# Shaping a nanobody against an ArsR family regulator

Our target, a regulatory ArsR family protein from Halanaerobium, or possibly one domain of it: MKKLLNFLKCIADENRLKILKLLLDSQFCVCQLQELLDKSQSSVSQHLSYFKQLNLLNEDKSGKLIYYSIDRSVYDSFLANLISLKASSLSELELEDLENKINNLDTAAEIRTENKERGCC

Our starting nanobody: EVQLVESGGGLVQPGGSLRLSCTTSTSINIFYKMGWYRQAPGKQRELVASILVSGNTKYADSMKGRFTISRDNARNTVFLEMNNLTTEDTAVYYCNAGRVSFGGGEYDYWGQGTQVTVSS

Modelled complex:
Amino acid sequence: MKKLLNFLKCIADENRLKILKLLLDSQFCVCQLQELLDKSQSSVSQHLSYFKQLNLLNEDKSGKLIYYSIDRSVYDSFLANLISLKASSLSELELEDLENKINNLDTAAEIRTENKERGCC
Amino acid sequence: EVQLVESGGGLVQPGGSLRLSCTTSTSINIFYKMGWYRQAPGKQRELVASILVSGNTKYADSMKGRFTISRDNARNTVFLEMNNLTTEDTAVYYCNAGRVSFGGGEYDYWGQGTQVTVSS
């Protein structure tokens, strides 16, 4: 859960979303990202540090420059986790405490699921 | 429990085609990567093709242009289309699926394999 949350926090920024899209499609060095985003080197480097902490970046040396791109396997691991929220049980998500709390709810209110909503219709 | 079930192997003549299938017991979308590996007798298991949950594909250089990997999320199935087969493609083909749990644990799952034999 912590890693997925950190990924979501990383992309919850307009400039980092732009960087993500650019680096998913192609590879760029810092100077190219500066020009594309109209940002300073320090600003771009700080944004890239969020991606580096998540191991999302591939680095490819070409001459004197380092070109960045997104590691597709790491990126897809976050996508799979988002998709699997619906398909996974609370125990599979390591949220057994919430499962126990649901089982021990102290209210008379009915626990409603997707299937009950469709059954009413 | 995750189970991967391969099918579609068999005997085929050189120049022929086969389609391998791998069906998962769970939603295919929990796997960030699925793929096919093969192992001929006396050789190491080698990557044939892989496909990410996003749809991105990767092929070993020797399979370039002959093999196509695809996925069908509704059927929880990954396919390998193999064309222009040669005797060098004779091997046991294994389905593989990779998962990273929410806690960051890495898990690999393997099928039991399906035999592909290319001979005249």
């Amino acid at each position: 859960m912590k890693k997925l949350l950190n990924f979501l926090k990383c992309i919850a920024d307009e400039n980092r979303l732009k960087i993500l899209k650019l680096l998913l499609d192609s590879q760029f060095c810092v100077c190219q990202l500066q020009e594309l985003l109209d940002k300073s080197q320090s600003s771009v480097s700080q944004h890239l540090s969020y991606f580096k902490q998540l191991n999302l970046l591939n680095e490819d040396k070409s001459g004197k420059l380092i070109y960045y791109s997104i590691d597709r396997s790491v990126y897809d691991s976050f996508l799979a986790n988002l998709i699997s929220l619906k398909a996974s049980s609370l125990s599979e998500l390591e949220l057994e405490d919430l499962e126990n709390k649901i089982n021990n709810l102290d209210t008379a209110a009915e626990i409603r699921t997707e299937n009950k909503e469709r059954g009413c219709c | 429990e995750v189970q991967l079930v391969e099918s579609g192997g068999g005997l085929v003549q050189p120049g022929g085609s086969l389609r391998l299938s791998c069906t998962t017991s769970t939603s295919i979308n929990i796997f960030y990567k699925m793929g096919w590996y093969r192992q001929a007798p006396g050789k190491q298991r080698e990557l044939v093709a892989s496909i990410l949950v996003s749809g991105n594909t990767k092929y070993a250089d020797s399979m370039k242009g002959r093999f196509t990997i695809s996925r069908d999320n509704a059927r929880n199935t990954v396919f390998l289309e193999m064309n222009n087969l040669t005797t060098e493609d004779t091997a046991v083909y294994y389905c593989n699926a990779g998962r990273v749990s929410f806690g960051g644990g890495e898990y690999d799952y393997w099928g039991q394999g399906t035999q592909v034999t290319v001979s005249s």

The site is mostly helical, running from target Arg72 to Leu95 and taking in the N-terminus. The binder's CDR1 and CDR2 loops lie along the stretch from Arg72 to Ser84, while CDR3 reaches toward target Met1. Numbering is sequential along each chain, with no antibody scheme.

Every structure and binding effect here is a computed estimate that experiments would have to confirm. We compare each variant with the best design so far, which we call the reference.

## 1. N56Y and F102S

The short version for N56Y with F102S: worse predicted binding. In CDR2, Asn56 only grazes target Arg72, but in CDR3, Phe102 nestles among target Met1, Leu4, Asn81, Leu85 and Leu93. The variant cannot be placed reliably. Losing the ring from that largely nonpolar patch is a plausible cause, though we cannot separate the mutations.

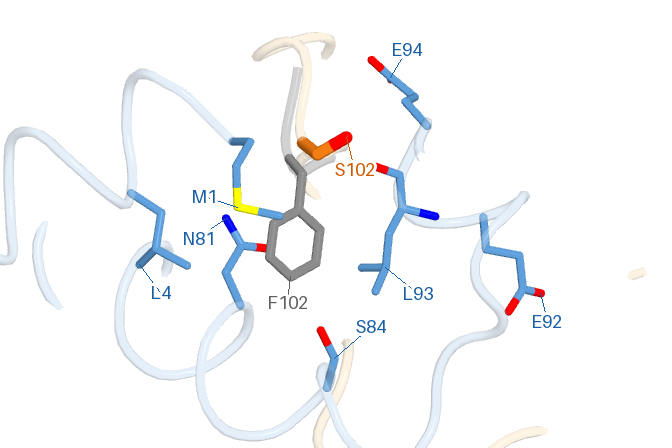
F102S, laid onto the earlier pose near target Met1, Leu4 and Leu93, with the old side chain gray, the new one orange and target residues blue. Throughout, dashed lines are the polar contacts of just the one model drawn; the text follows the consensus of the predictions, so the two can differ.

## 2. S54T and R99K

The S54T and R99K variant is predicted to bind about as strongly as the reference. The pose shifts, and CDR2 position 54 trades hydrogen bonds to target Asp76 for packing against Ala80. In CDR3, Lys99 bonds to the backbone of target Glu92, a residue the arginine hardly reached. Gains and losses seem to cancel, and we keep neither mutation.

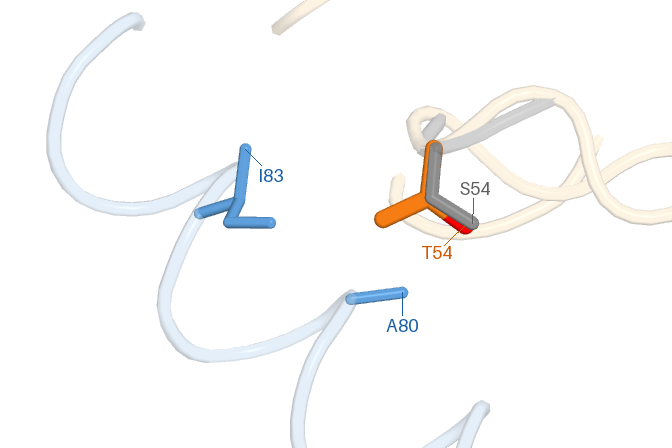
S54T near target Ala80 and Ile83, with the old binder laid onto the new pose.

## 3. G103T

Carrying G103T, the binder is predicted to be essentially unchanged in binding. Glycine and threonine alike only brush target Met1 and Glu94. This CDR3 position apparently has room for a side chain but gains nothing from this one, so glycine stays.

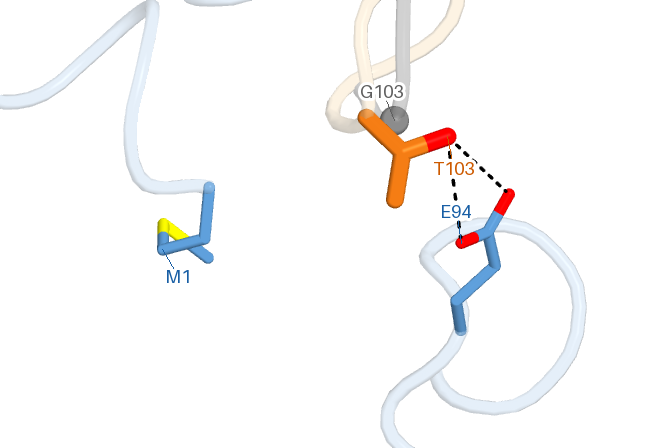
G103T beside target Met1 and Glu94.

## 4. I30N

The short version for I30N: much worse computed binding. Ile30, in CDR1, rests against target Ser84, and with asparagine no dependable pose emerges. A polar amide is costly to pull out of water, so it may be a poor substitute for hydrocarbon packing.

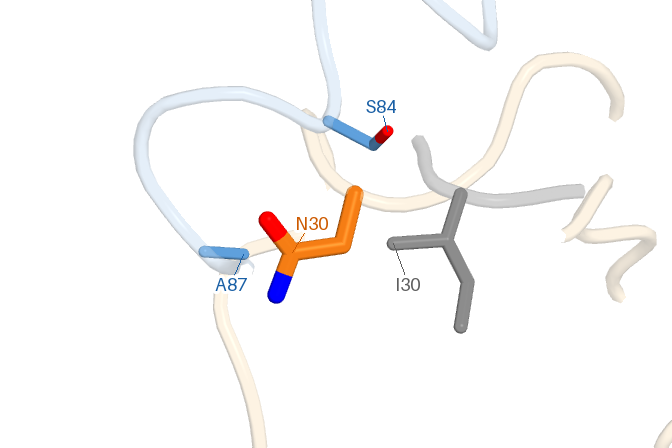
I30N beside target Ser84 and Ala87.

## 5. Y32P

The Y32P variant is expected to bind far less strongly. Tyr32, also in CDR1, lies across target Ser73, Asp76 and Ser77, whereas the proline variant's placement is uncertain. Proline removes the broad ring and restricts the backbone, and either could matter.

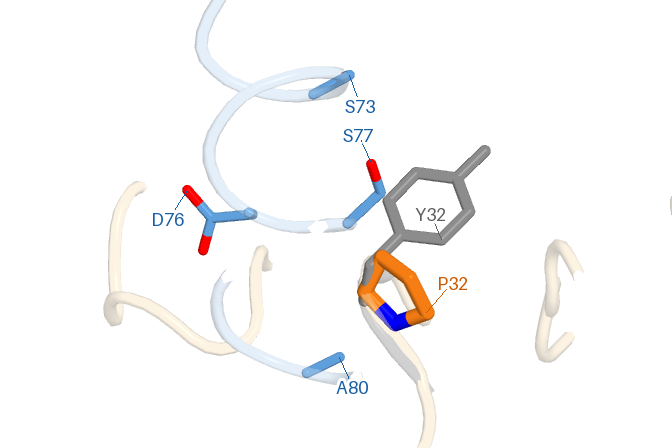
Y32P, laid onto the earlier pose near target Ser73, Asp76 and Ser77.

## 6. L52M and N56R

Carrying L52M and N56R, the binder is predicted to be severely impaired in binding. In the reference, CDR2's Leu52 sits against target Arg72 and Asp76, with binder Asn56 at the fringe of Arg72. The variant gives no trustworthy pose. Repulsion between arginines is a reasonable suspicion, but the more flexible methionine could also contribute.

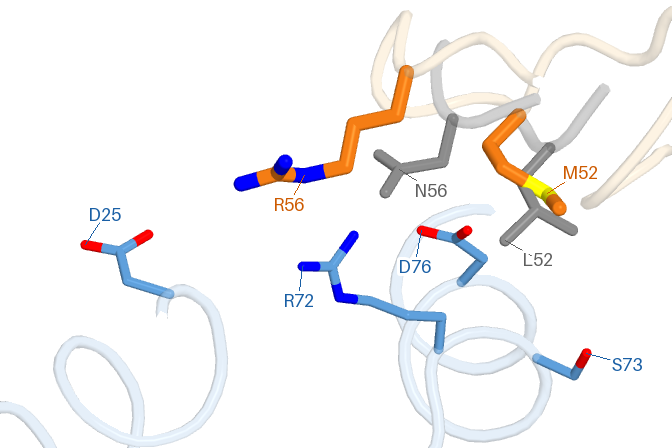
L52M and N56R near target Asp25, Arg72 and Asp76.

## 7. S54H

The short version for S54H: binding is predicted to be much weaker. Binder Ser54 hydrogen-bonds to target Asp76 through both backbone and side chain. Histidine leaves us without a convincing pose, perhaps because its ring is too bulky for a spot that suits a small hydroxyl.

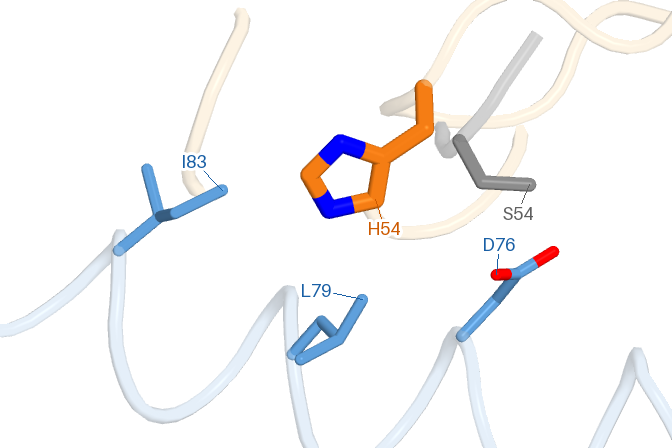
S54H beside target Asp76, Leu79 and Ile83.

## 8. N56D and G98K

The N56D and G98K variant is predicted to bind more strongly. Binder Asp56 turns a glancing contact with target Arg72 into a salt bridge. In CDR3, position 98 makes no lasting target contact as either glycine or lysine. Binder Lys33 and Ser54 gain hydrogen bonds to target Ser73 and Arg72 respectively, while binder Val53 loses its backbone bond to Asp76.

The charge pairing is the natural explanation, although Lys98 could act indirectly. Both mutations enter the reference.

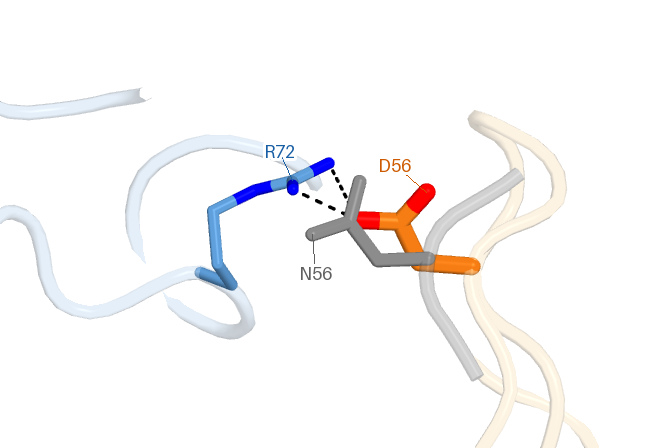
N56D beside target Arg72.

## 9. I30L

Carrying I30L, the binder is predicted to improve on the new reference. Where isoleucine met target Ser84, leucine lies against Glu92. Its CDR1 neighbors join in: Ser27 makes a backbone hydrogen bond to target Glu92, and Asn29 makes one to target Ser84 while touching Ala87. Moving the side chain's branch outward may let the loop settle more closely. We carry Leu30 forward.

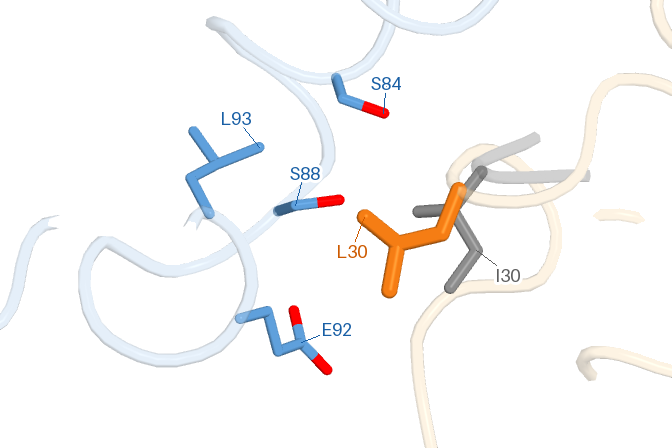
I30L among target Ser84, Ser88 and Glu92.

## 10. S27D and L52V

The short version for S27D with L52V: far worse predicted binding. Binder position 27 exchanges its backbone bond to target Glu92 for contact with Ala87, and the other recent CDR1 gains disappear. The shorter Val52 still reaches target Asp76 but misses Arg72. An acid near Glu92, reduced CDR2 packing, or both could be responsible.

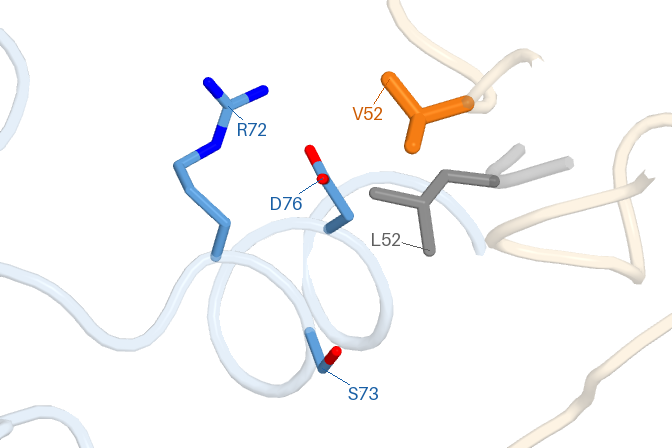
L52V beside target Arg72, Ser73 and Asp76.

## 11. S54I

The S54I variant is expected to bind much less strongly. Isoleucine touches target Leu79 but gives up serine's hydrogen bonds to Arg72 and Asp76, and binder Asn29, Leu30 and Val53 lose contacts too. A bulky nonpolar group seems ill suited beside these charged residues.

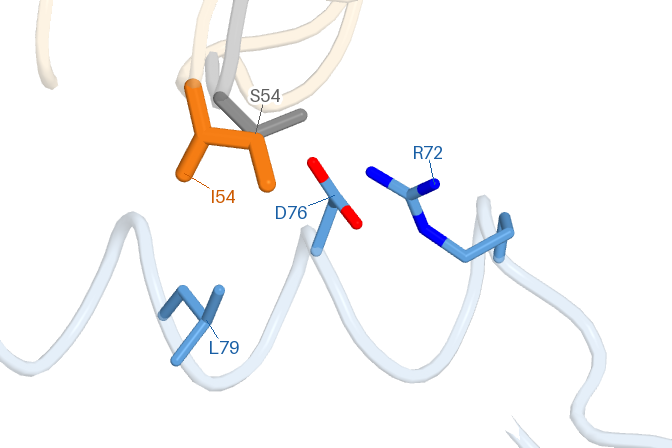
S54I among target Arg72, Asp76 and Leu79.

## 12. D56N and V100T

Carrying D56N and V100T, the binder is expected to be impaired relative to the reference. Neutral Asn56 forfeits the salt bridge with target Arg72. In CDR3, Thr100 keeps valine's backbone bond to target Asn81 but loses its packing against Ser77, and CDR1 loosens. This fits a useful charge at position 56 without isolating it.

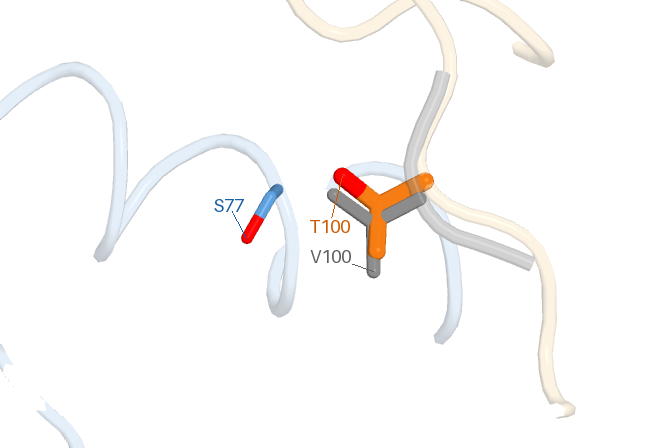
V100T beside target Ser77.

## 13. Y32T

The short version for Y32T: much worse modelled binding. The binder's ring over target Ser73, Asp76 and Ser77 is gone, and no clear pose remains. Threonine lacks proline's backbone constraint, so the two results together suggest that the tyrosine side chain itself matters.

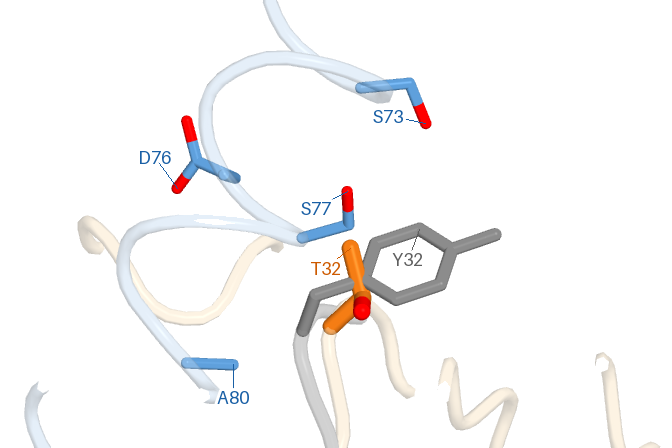
Y32T near target Ser73, Asp76 and Ser77.

## 14. L30N

The L30N variant is predicted to bind less strongly. Asparagine does hydrogen-bond to target Ser84 and Ser88, but leucine's packing against Glu92 goes, along with the backbone bonds from binder Ser27 and Asn29. New hydrogen bonds, it appears, need not repay what the surrounding loop loses.

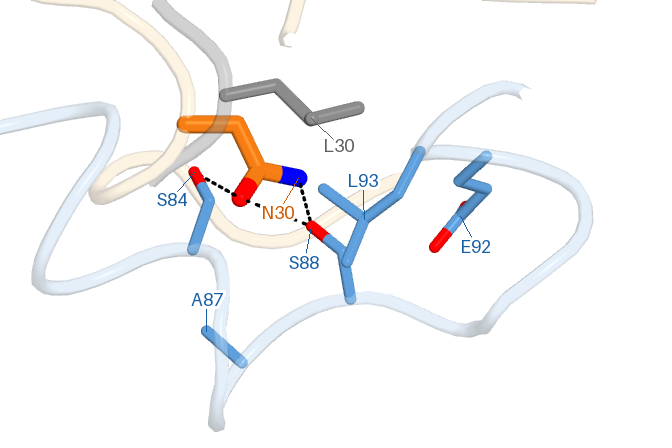
L30N among target Ser84, Ser88 and Glu92.

## 15. G104D

Carrying G104D, the binder is predicted to be improved in binding. In CDR3, Gly104 has no consistent partner. Aspartate lies against target Met1, Lys2 and Lys3 and hydrogen-bonds to the backbone of both lysines. Binder Glu106 gains a salt bridge with target Lys3, and binder Gly103 a backbone bond to target Glu94.

A carboxylate plausibly suits the start of this helix, with its free backbone NH groups and nearby positive charge. Asp104 joins the reference.

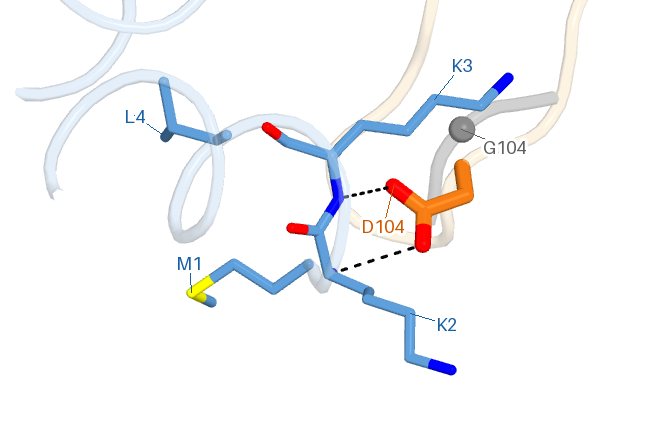
G104D beside target Met1, Lys2, Lys3 and Leu4.

## 16. S54L and F102V

The short version for S54L with F102V: binding is predicted to be far weaker. The binder loses the hydroxyl that bonds to target Asp76, and also the ring that meets target Met1, Leu4, Leu85, Leu93 and Leu95. The variant's position is unresolved, and either loss could explain the drop.

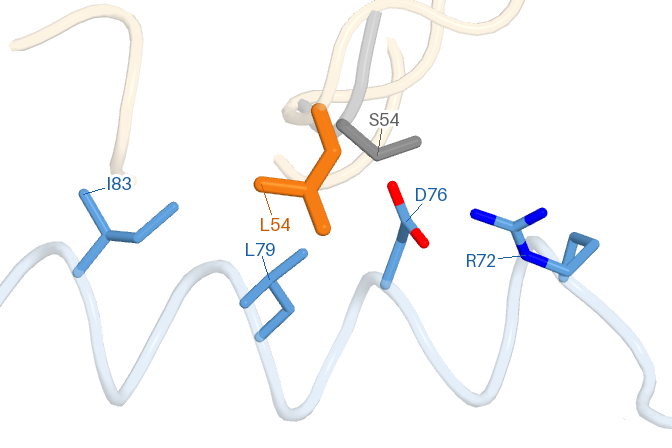
S54L, laid onto the earlier pose near target Arg72, Asp76 and Leu79.

## 17. L30T and E106D

The L30T and E106D variant is predicted to bind much less strongly. Binder Thr30 meets target Ser84 instead of Glu92, and neighboring CDR1 backbone bonds vanish. In CDR3, Asp106 keeps glutamate's charge but, one carbon shorter, scarcely reaches target Lys3, so the salt bridge goes. Both changes may contribute.

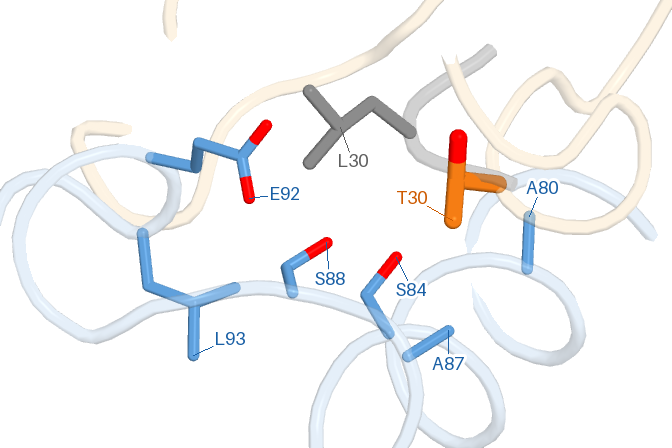
L30T among target Ser84, Ala87 and Glu92.

## 18. L52R

Carrying L52R, the binder is expected to be impaired in binding. Like leucine, arginine rests against target Arg72 and Asp76, and it adds a salt bridge to Asp76. But it also brings positive charge close to Arg72, while binder Ser54 and Lys33 lose their hydrogen bonds to target Asp76 and Ser73. Those costs seem to outweigh the bridge, and the reference stands.

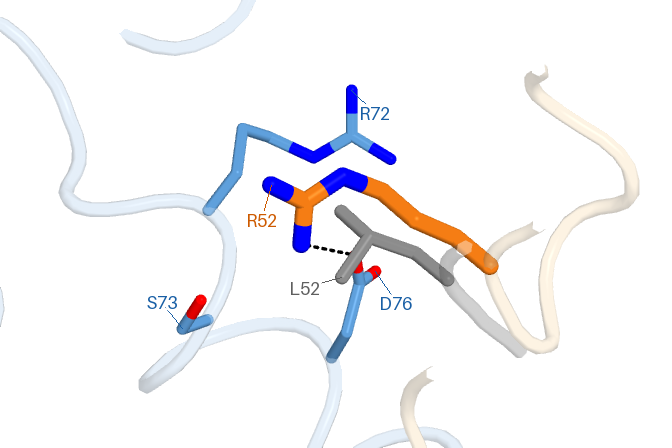
L52R beside target Arg72, Ser73 and Asp76.

## What this target wants

The best design carries I30L, N56D, G98K and G104D. Its interface is confidently modelled, and it is predicted to bind far better than the start.

Here is its sequence: EVQLVESGGGLVQPGGSLRLSCTTSTSINLFYKMGWYRQAPGKQRELVASILVSGDTKYADSMKGRFTISRDNARNTVFLEMNNLTTEDTAVYYCNAKRVSFGDGEYDYWGQGTQVTVSS

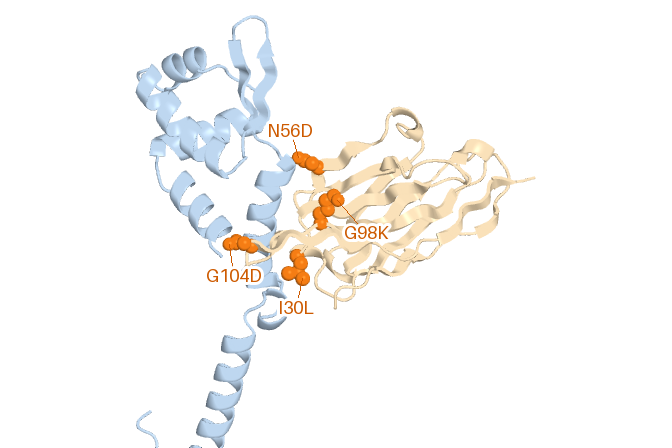
The final complex, with the target pale blue, the binder pale orange and side chains that differ from the start as orange spheres.

The predictions favor acidic binder residues facing the target's positive charges: Asp56 at Arg72, Asp104 at the N-terminal helix, and Glu106 reaching Lys3. Of these, only Asp104 is tested alone, and the role of Lys98, which arrives with Asp56, remains open.

For packing, they favor the binder's leucine at 30 and tyrosine at 32. They also support keeping Leu52, Val100 and Phe102, though that evidence comes mostly from paired mutations. At binder position 54, beside target Asp76, they favor a small hydroxyl side chain: serine, with threonine tolerated alongside R99K.

What they disfavor in the binder is bulk at 54, polar residues at 30, loss of the rings at 32 and probably 102, and positive charge near target Arg72. Throughout, the predictions favor new contacts that leave the surrounding interface largely intact.